# Editing a minibinder against a sigma-70 region 4 protein

The target is the RNA polymerase sigma-70 region 4 domain-containing protein of Alloiococcus otitis ATCC 51267.

Target sequence: MTPREYFQQCLTLDHAVTEKQNQYELVKASILSASKISDVNVQSSPTRTHEDKLHRLFKLHDDVDKQVDELVDYKLKLSMEVNELSDDRYRMVLSERYFKGKTFEQIAQQHHYSVRWVRKLHEQALRAFEKLFPHKFMRTF

Starting binder, 92 residues: MDRLEEEFFRLVNSYEPFDNEEKVRLLVALQEFRDEIFDRFEGASLEELKELTREALERFARRNPSMAEDVRRLEPRILEIVEEVWREEAAQ

The site is mostly helical. Binder helix 2 lies against target Arg4, Glu5, Gln8, Gln9 and Thr12, while helix 1 meets target Leu11 and His15. Acidic binder residues reach target Arg4, Arg116, Arg119 and the loop residue Thr103.

All structures and binding outcomes here are computed, not measured. Each design edits the parent, meaning the best design so far.

## Design 1

Problem: Is E5D+F38Y something I'd regret ordering?

Solution: Probably; predicted binding gets much worse. In the parent, binder Glu5 forms a salt bridge with target Arg119, and binder Phe38 grazes target Arg116 and Arg119. With a shorter acid and an added hydroxyl, the binder cannot be placed reliably, so the contacts leave the cause open.

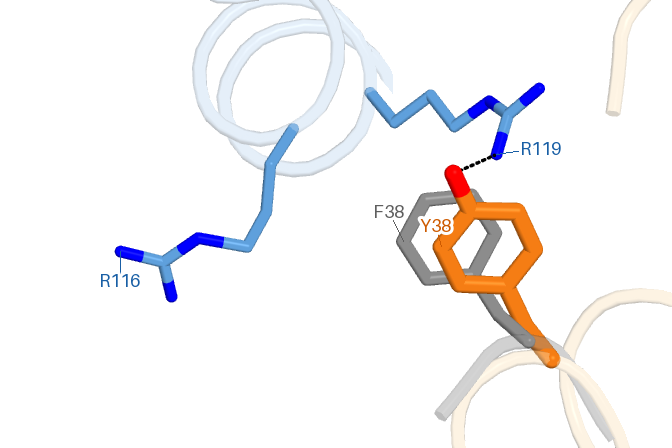
F38Y near target Arg116 and Arg119, with the old side chain gray, the new one orange and target residues blue. Dashes in these pictures mark polar contacts in a single prediction; some don't hold up in repeat predictions, and the text doesn't count them.

## Design 2

Problem: How would D2E+E5R+V24N change the interaction with the target?

Solution: It is predicted to weaken it greatly, leaving no dependable binding position. Binder Asp2 originally hydrogen-bonds to target Thr103 and the neighboring backbone, and binder Val24 rests against the target helix carrying Gln8. Both edited acids pair with target Arg119, so a new arginine may be repelled, though no edit is isolated.

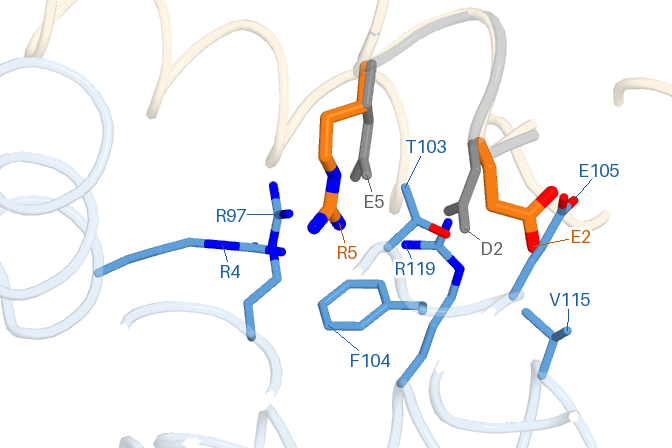
D2E+E5R overlaid on the parent's pose, with target Arg97, Thr103, Glu105 and Arg119.

## Design 3

Problem: If you tried F9L, what outcome would you anticipate?

Solution: A large decline in predicted binding. Binder Phe9, on helix 1, lies against target Leu11 and His15, and with leucine the docking becomes uncertain. Leucine is also hydrophobic, but probably cannot cover this patch as a broad aromatic ring does.

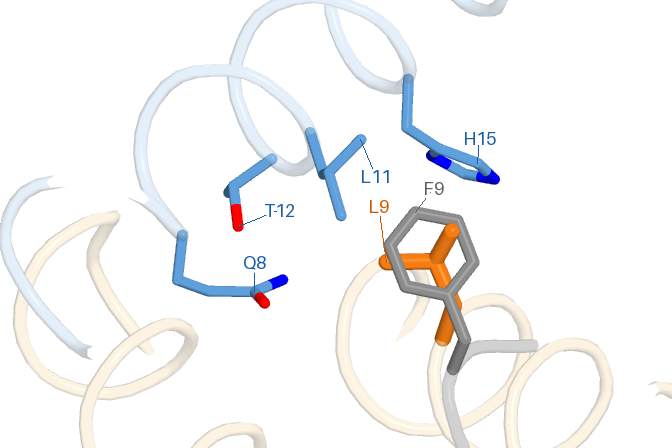
F9L with target Gln8, Leu11, Thr12 and His15.

## Design 4

Problem: Would I regret ordering N13L?

Solution: Probably; modelled binding falls sharply. Binder Asn13, a turn beyond Phe9, touches target His15, and the leucine version finds no convincing fit. The two side chains are similar in size, which suggests that the polar amide matters.

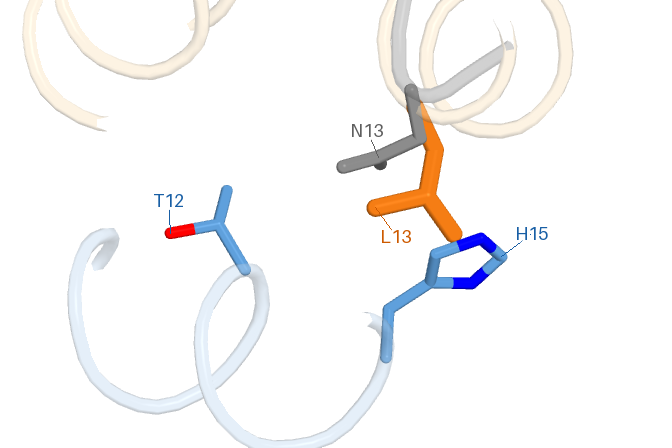
N13L overlaid on the parent's pose, with target Thr12 and His15.

## Design 5

Problem: How would L27Q change the interaction?

Solution: It is predicted to strengthen it, and this design becomes the parent. On helix 2, binder Leu27 only skims target Gln8 and Thr12, whereas glutamine settles against Gln8. An amide plausibly suits these polar neighbors better. Elsewhere, binder Glu5 switches its salt bridge from target Arg119 to Arg97. Binder Asn20 and Lys23 now rest on target Thr12, although Asn20 loses its hydrogen bond there.

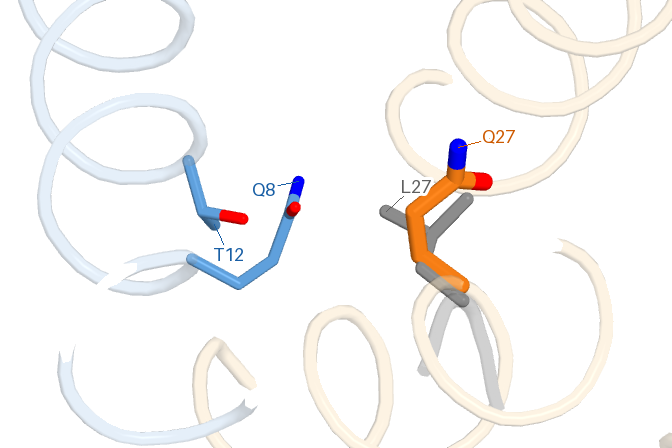
L27Q with target Gln8 and Thr12.

## Design 6

Problem: What would you anticipate from Q27N+E32Q?

Solution: A steep predicted decline, with no trustworthy arrangement of the complex. In the parent, binder Gln27 contacts target Gln8, and binder Glu32 brushes target Arg4. Asparagine may be too short, or removing the acid may weaken attraction to the arginine; the two cannot be separated here.

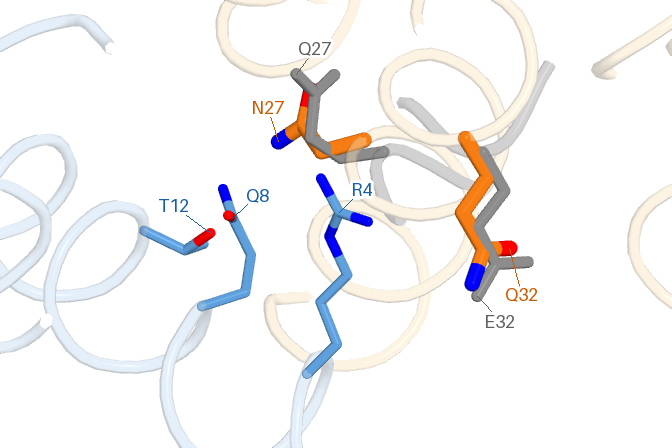
Q27N+E32Q with target Arg4, Gln8 and Thr12.

## Design 7

Problem: Is V24T+F38Q an order I'd regret?

Solution: No, predicted binding improves greatly, and both edits enter the parent. Binder Thr24 keeps valine's contacts with target Glu5, Gln8 and Gln9 and adds hydrogen bonds to target Gln9 and Thr12. Threonine offers the same branched shape with a hydroxyl, which seems apt for this polar surface. Binder Gln38 hydrogen-bonds to target Arg119, which phenylalanine leans on in the previous parent. Either edit could drive the gain.

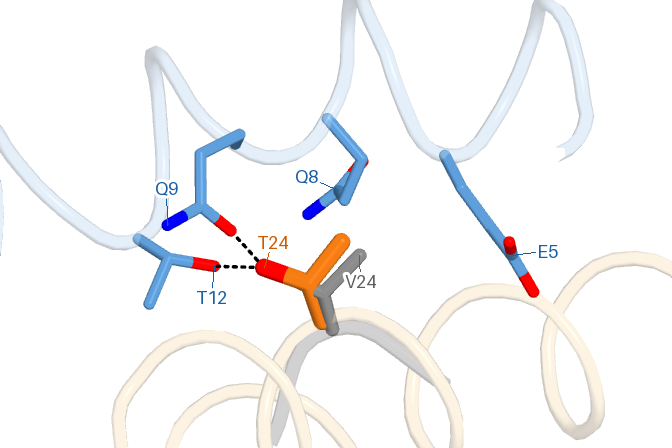
V24T with target Glu5, Gln8, Gln9 and Thr12.

## Design 8

Problem: How would N20M+R25W+D39A affect the interaction?

Solution: It is expected to weaken it severely. Binder Met20 extends contact from target Thr12 to Leu13 and Ala16, and binder Trp25 engages target Glu5 more fully than arginine does. However, binder Ala39 gives up the salt bridge to target Arg116. Binder Glu5 also loses target Arg97, and binder Thr24 its hydrogen bond to target Gln9. The added hydrophobic contact apparently cannot repay these polar losses.

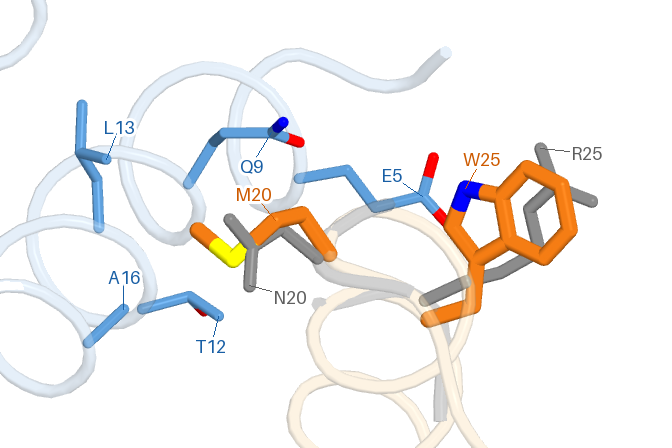
N20M+R25W with target Glu5, Thr12, Leu13 and Ala16.

## Design 9

Problem: If you tried N13G+T24D, what would you expect?

Solution: A large drop in computed binding, and an unsettled docking. Glycine removes the side chain that meets target His15 and may loosen binder helix 1. Aspartate replaces the hydrogen-bonded binder Thr24 with a negative charge near target Glu5, where repulsion is plausible.

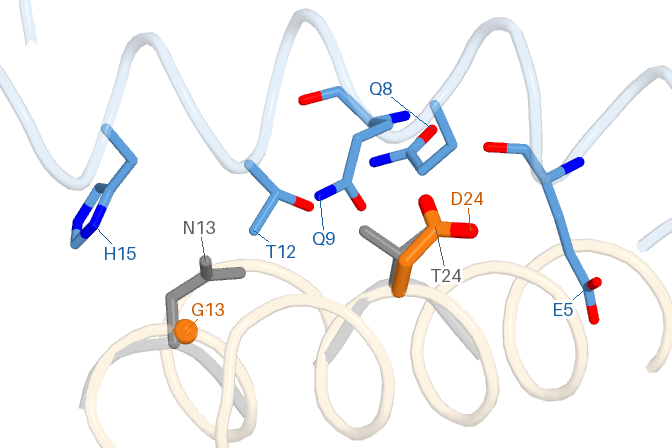
N13G+T24D overlaid on the parent's pose, with target Glu5, Gln9, Thr12 and His15.

## Design 10

Problem: Would I be sorry to have ordered N13D?

Solution: Probably; predicted binding is far worse. Binder Asp13 hardly reaches target His15, on which asparagine rests. Binder Phe9 loses target Leu11, and binder Thr24 loses its hydrogen bond to target Gln9, though binder Gln27 gains one to target Gln8. Since the shape changes little, this spot appears to prefer a neutral amide to an acid.

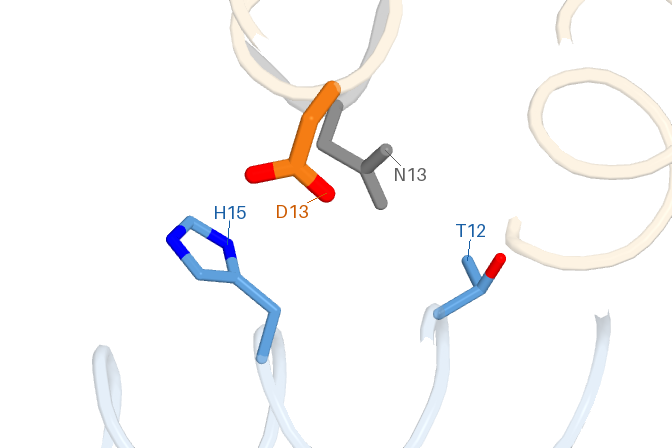
N13D with target Thr12 and His15.

## Design 11

Problem: How would R34E change the interaction?

Solution: It likely wouldn't, according to the prediction, so the parent stays. Binder Arg34 sits near the likewise positive target Arg119. Glutamate removes that pairing but forms no lasting contact, suggesting that this helix 2 position contributes little.

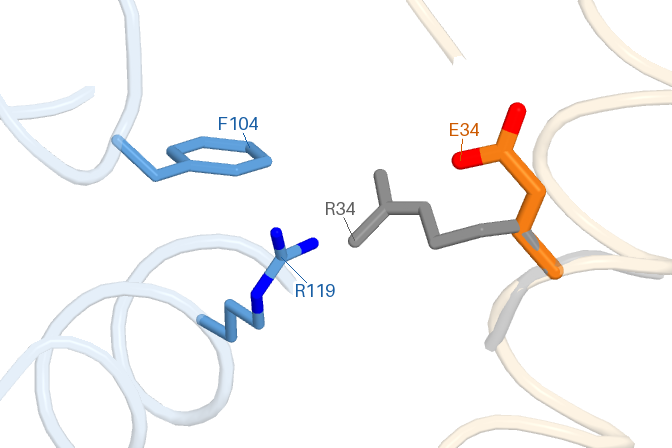
R34E with target Phe104 and Arg119.

## Design 12

Problem: What outcome would you anticipate for F9G+T24D+Q31F?

Solution: A major predicted decline, with no reliable placement. The edits remove the ring lying on target Leu11 and His15, the hydroxyl beside target Gln9 and Thr12, and the amide hydrogen-bonded to target Gln8. Any of these losses could contribute.

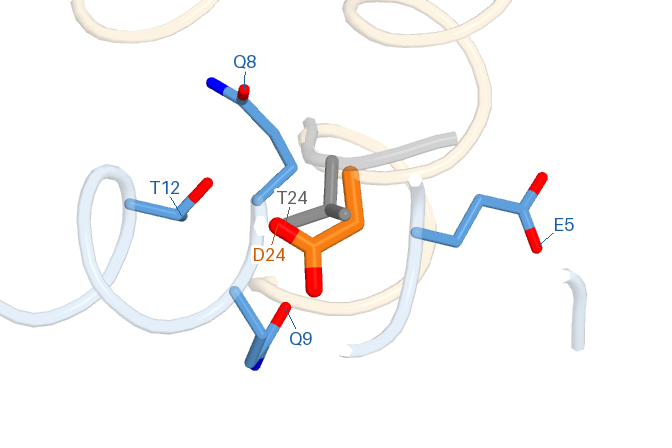
T24D overlaid on the parent's pose, with target Glu5, Gln8, Gln9 and Thr12.

## Design 13

Problem: Is E5D+R34E+Q38F something I'd regret ordering?

Solution: No, modelled binding improves, and all three edits carry forward. Binder Asp5 keeps the salt bridge to target Arg97, while binder Glu34 removes a positive charge near target Arg119. Restored binder Phe38 trades a hydrogen bond for contact with target Val115, Arg116 and Arg119; arginine's long side chain can make a good bed for a ring. Binder Asp35 takes over from Asp2 in pairing with target Arg119, and binder Gln31 gains a hydrogen bond to target Arg4. R34E alone is neutral, so the gain probably involves one or both of the other edits.

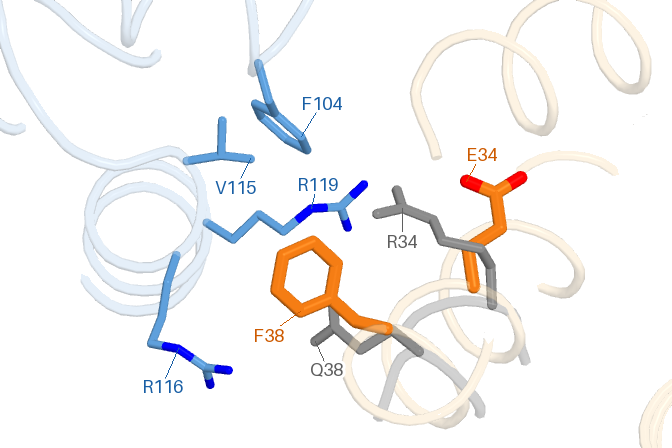
R34E+Q38F with target Phe104, Val115, Arg116 and Arg119.

## Design 14

Problem: How would D5E+T24N+F38Y alter the interaction?

Solution: It is predicted to weaken it. Binder Glu5 and Tyr38 keep their predecessors' partners. Binder Asn24 still hydrogen-bonds to target Thr12 but now bonds to the backbone of target Glu5 and Gln9. Binder Asp2 loses its bond to the backbone of target Glu105, and binder Lys23 leaves target Thr12. Bulkier side chains may shift the fit, but the contacts single out no cause.

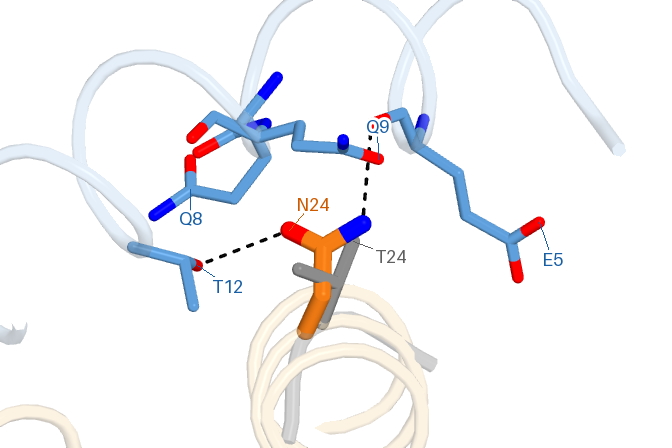
T24N with target Glu5, Gln8, Gln9 and Thr12.

## Design 15

Problem: If you tried N13S+E32D+D39S, what would you anticipate?

Solution: A large decline in predicted binding. Binder Ser13 adds a hydrogen bond to target His15, and binder Asp32 a salt bridge to target Arg4. Yet binder Ser39 loses the bridge to target Arg116, binder Asp35 cedes target Arg119 to binder Asp2, and binder Thr24 and Gln31 lose hydrogen bonds. As in design 8, removing binder Asp39 is a plausible but unisolated cause.

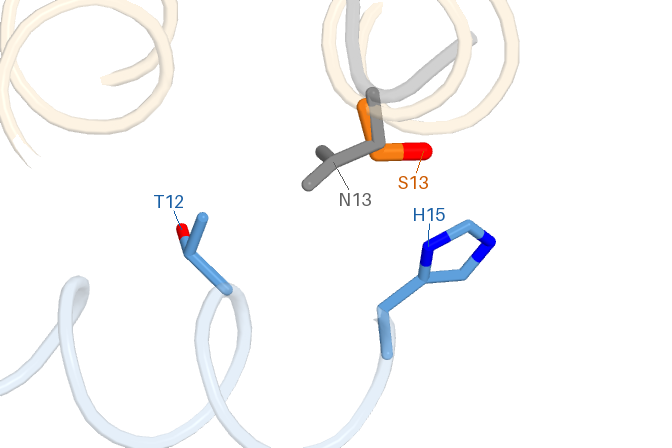
N13S with target Thr12 and His15.

## Design 16

Problem: Would I regret ordering D2A+F9L?

Solution: Probably; computed binding gets much worse. Binder Ala2 stays against target Glu105 but lacks aspartate's hydrogen bond to target Thr103. Binder Leu9 leaves target Leu11 and His15, merely grazing Gln8 and Arg97. New hydrogen bonds from binder Gln27 apparently do not compensate. F9L is harmful alone in design 3, so the cost of D2A remains unclear.

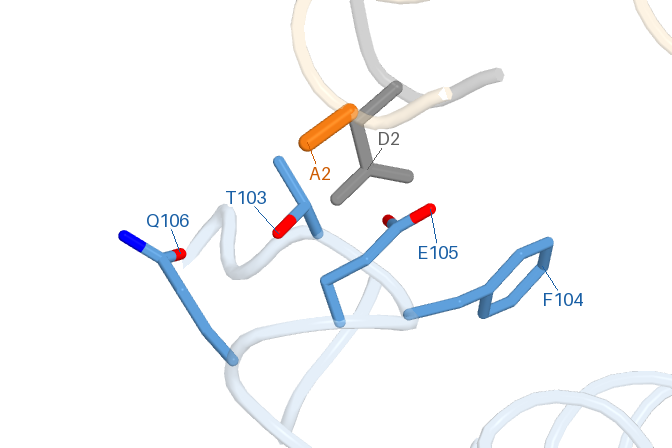
D2A with target Thr103, Phe104, Glu105 and Gln106.

## What does this target want from a binder?

Design 13 is the best overall, with far better predicted binding than the start and a confidently modelled interface. Its net edits are E5D+V24T+L27Q+R34E.

Final sequence: MDRLDEEFFRLVNSYEPFDNEEKTRLQVALQEFEDEIFDRFEGASLEELKELTREALERFARRNPSMAEDVRRLEPRILEIVEEVWREEAAQ

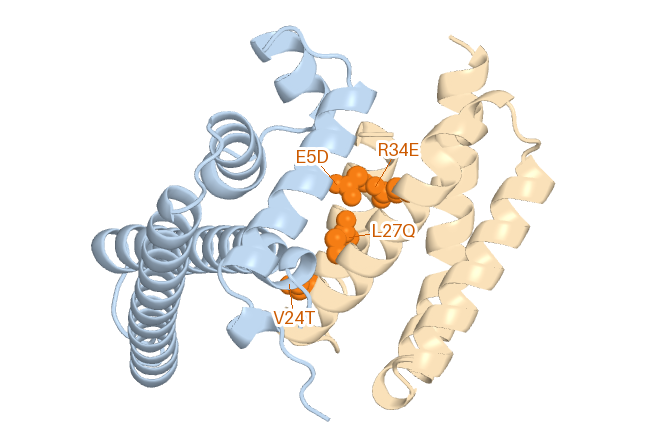
The final complex, with the target pale blue, the binder pale orange and side chains that differ from the start as orange spheres.

On binder helix 1, the predictions favor aromatic Phe9 against target Leu11 and His15, with neutral Asn13 alongside. On helix 2, they favor the long amide of Gln27 against target Gln8. Single edits support all three choices.

Combined edits suggest the value of small, hydroxyl-bearing binder Thr24 at target Gln9 and Thr12, binder Phe38 across target Val115, Arg116 and Arg119, and acidic binder Asp39 at target Arg116. In the final model, binder Asp2, Asp5, Gln31 and Asp35 supply further polar contacts and Val28 adds packing, though none is tested alone.

The predictions argue against leucine at binder position 9 and leucine or aspartate at 13. Less directly, they disfavor aspartate or asparagine at 24, tyrosine at 38 and losing the acid at 39, even when new contacts appear elsewhere.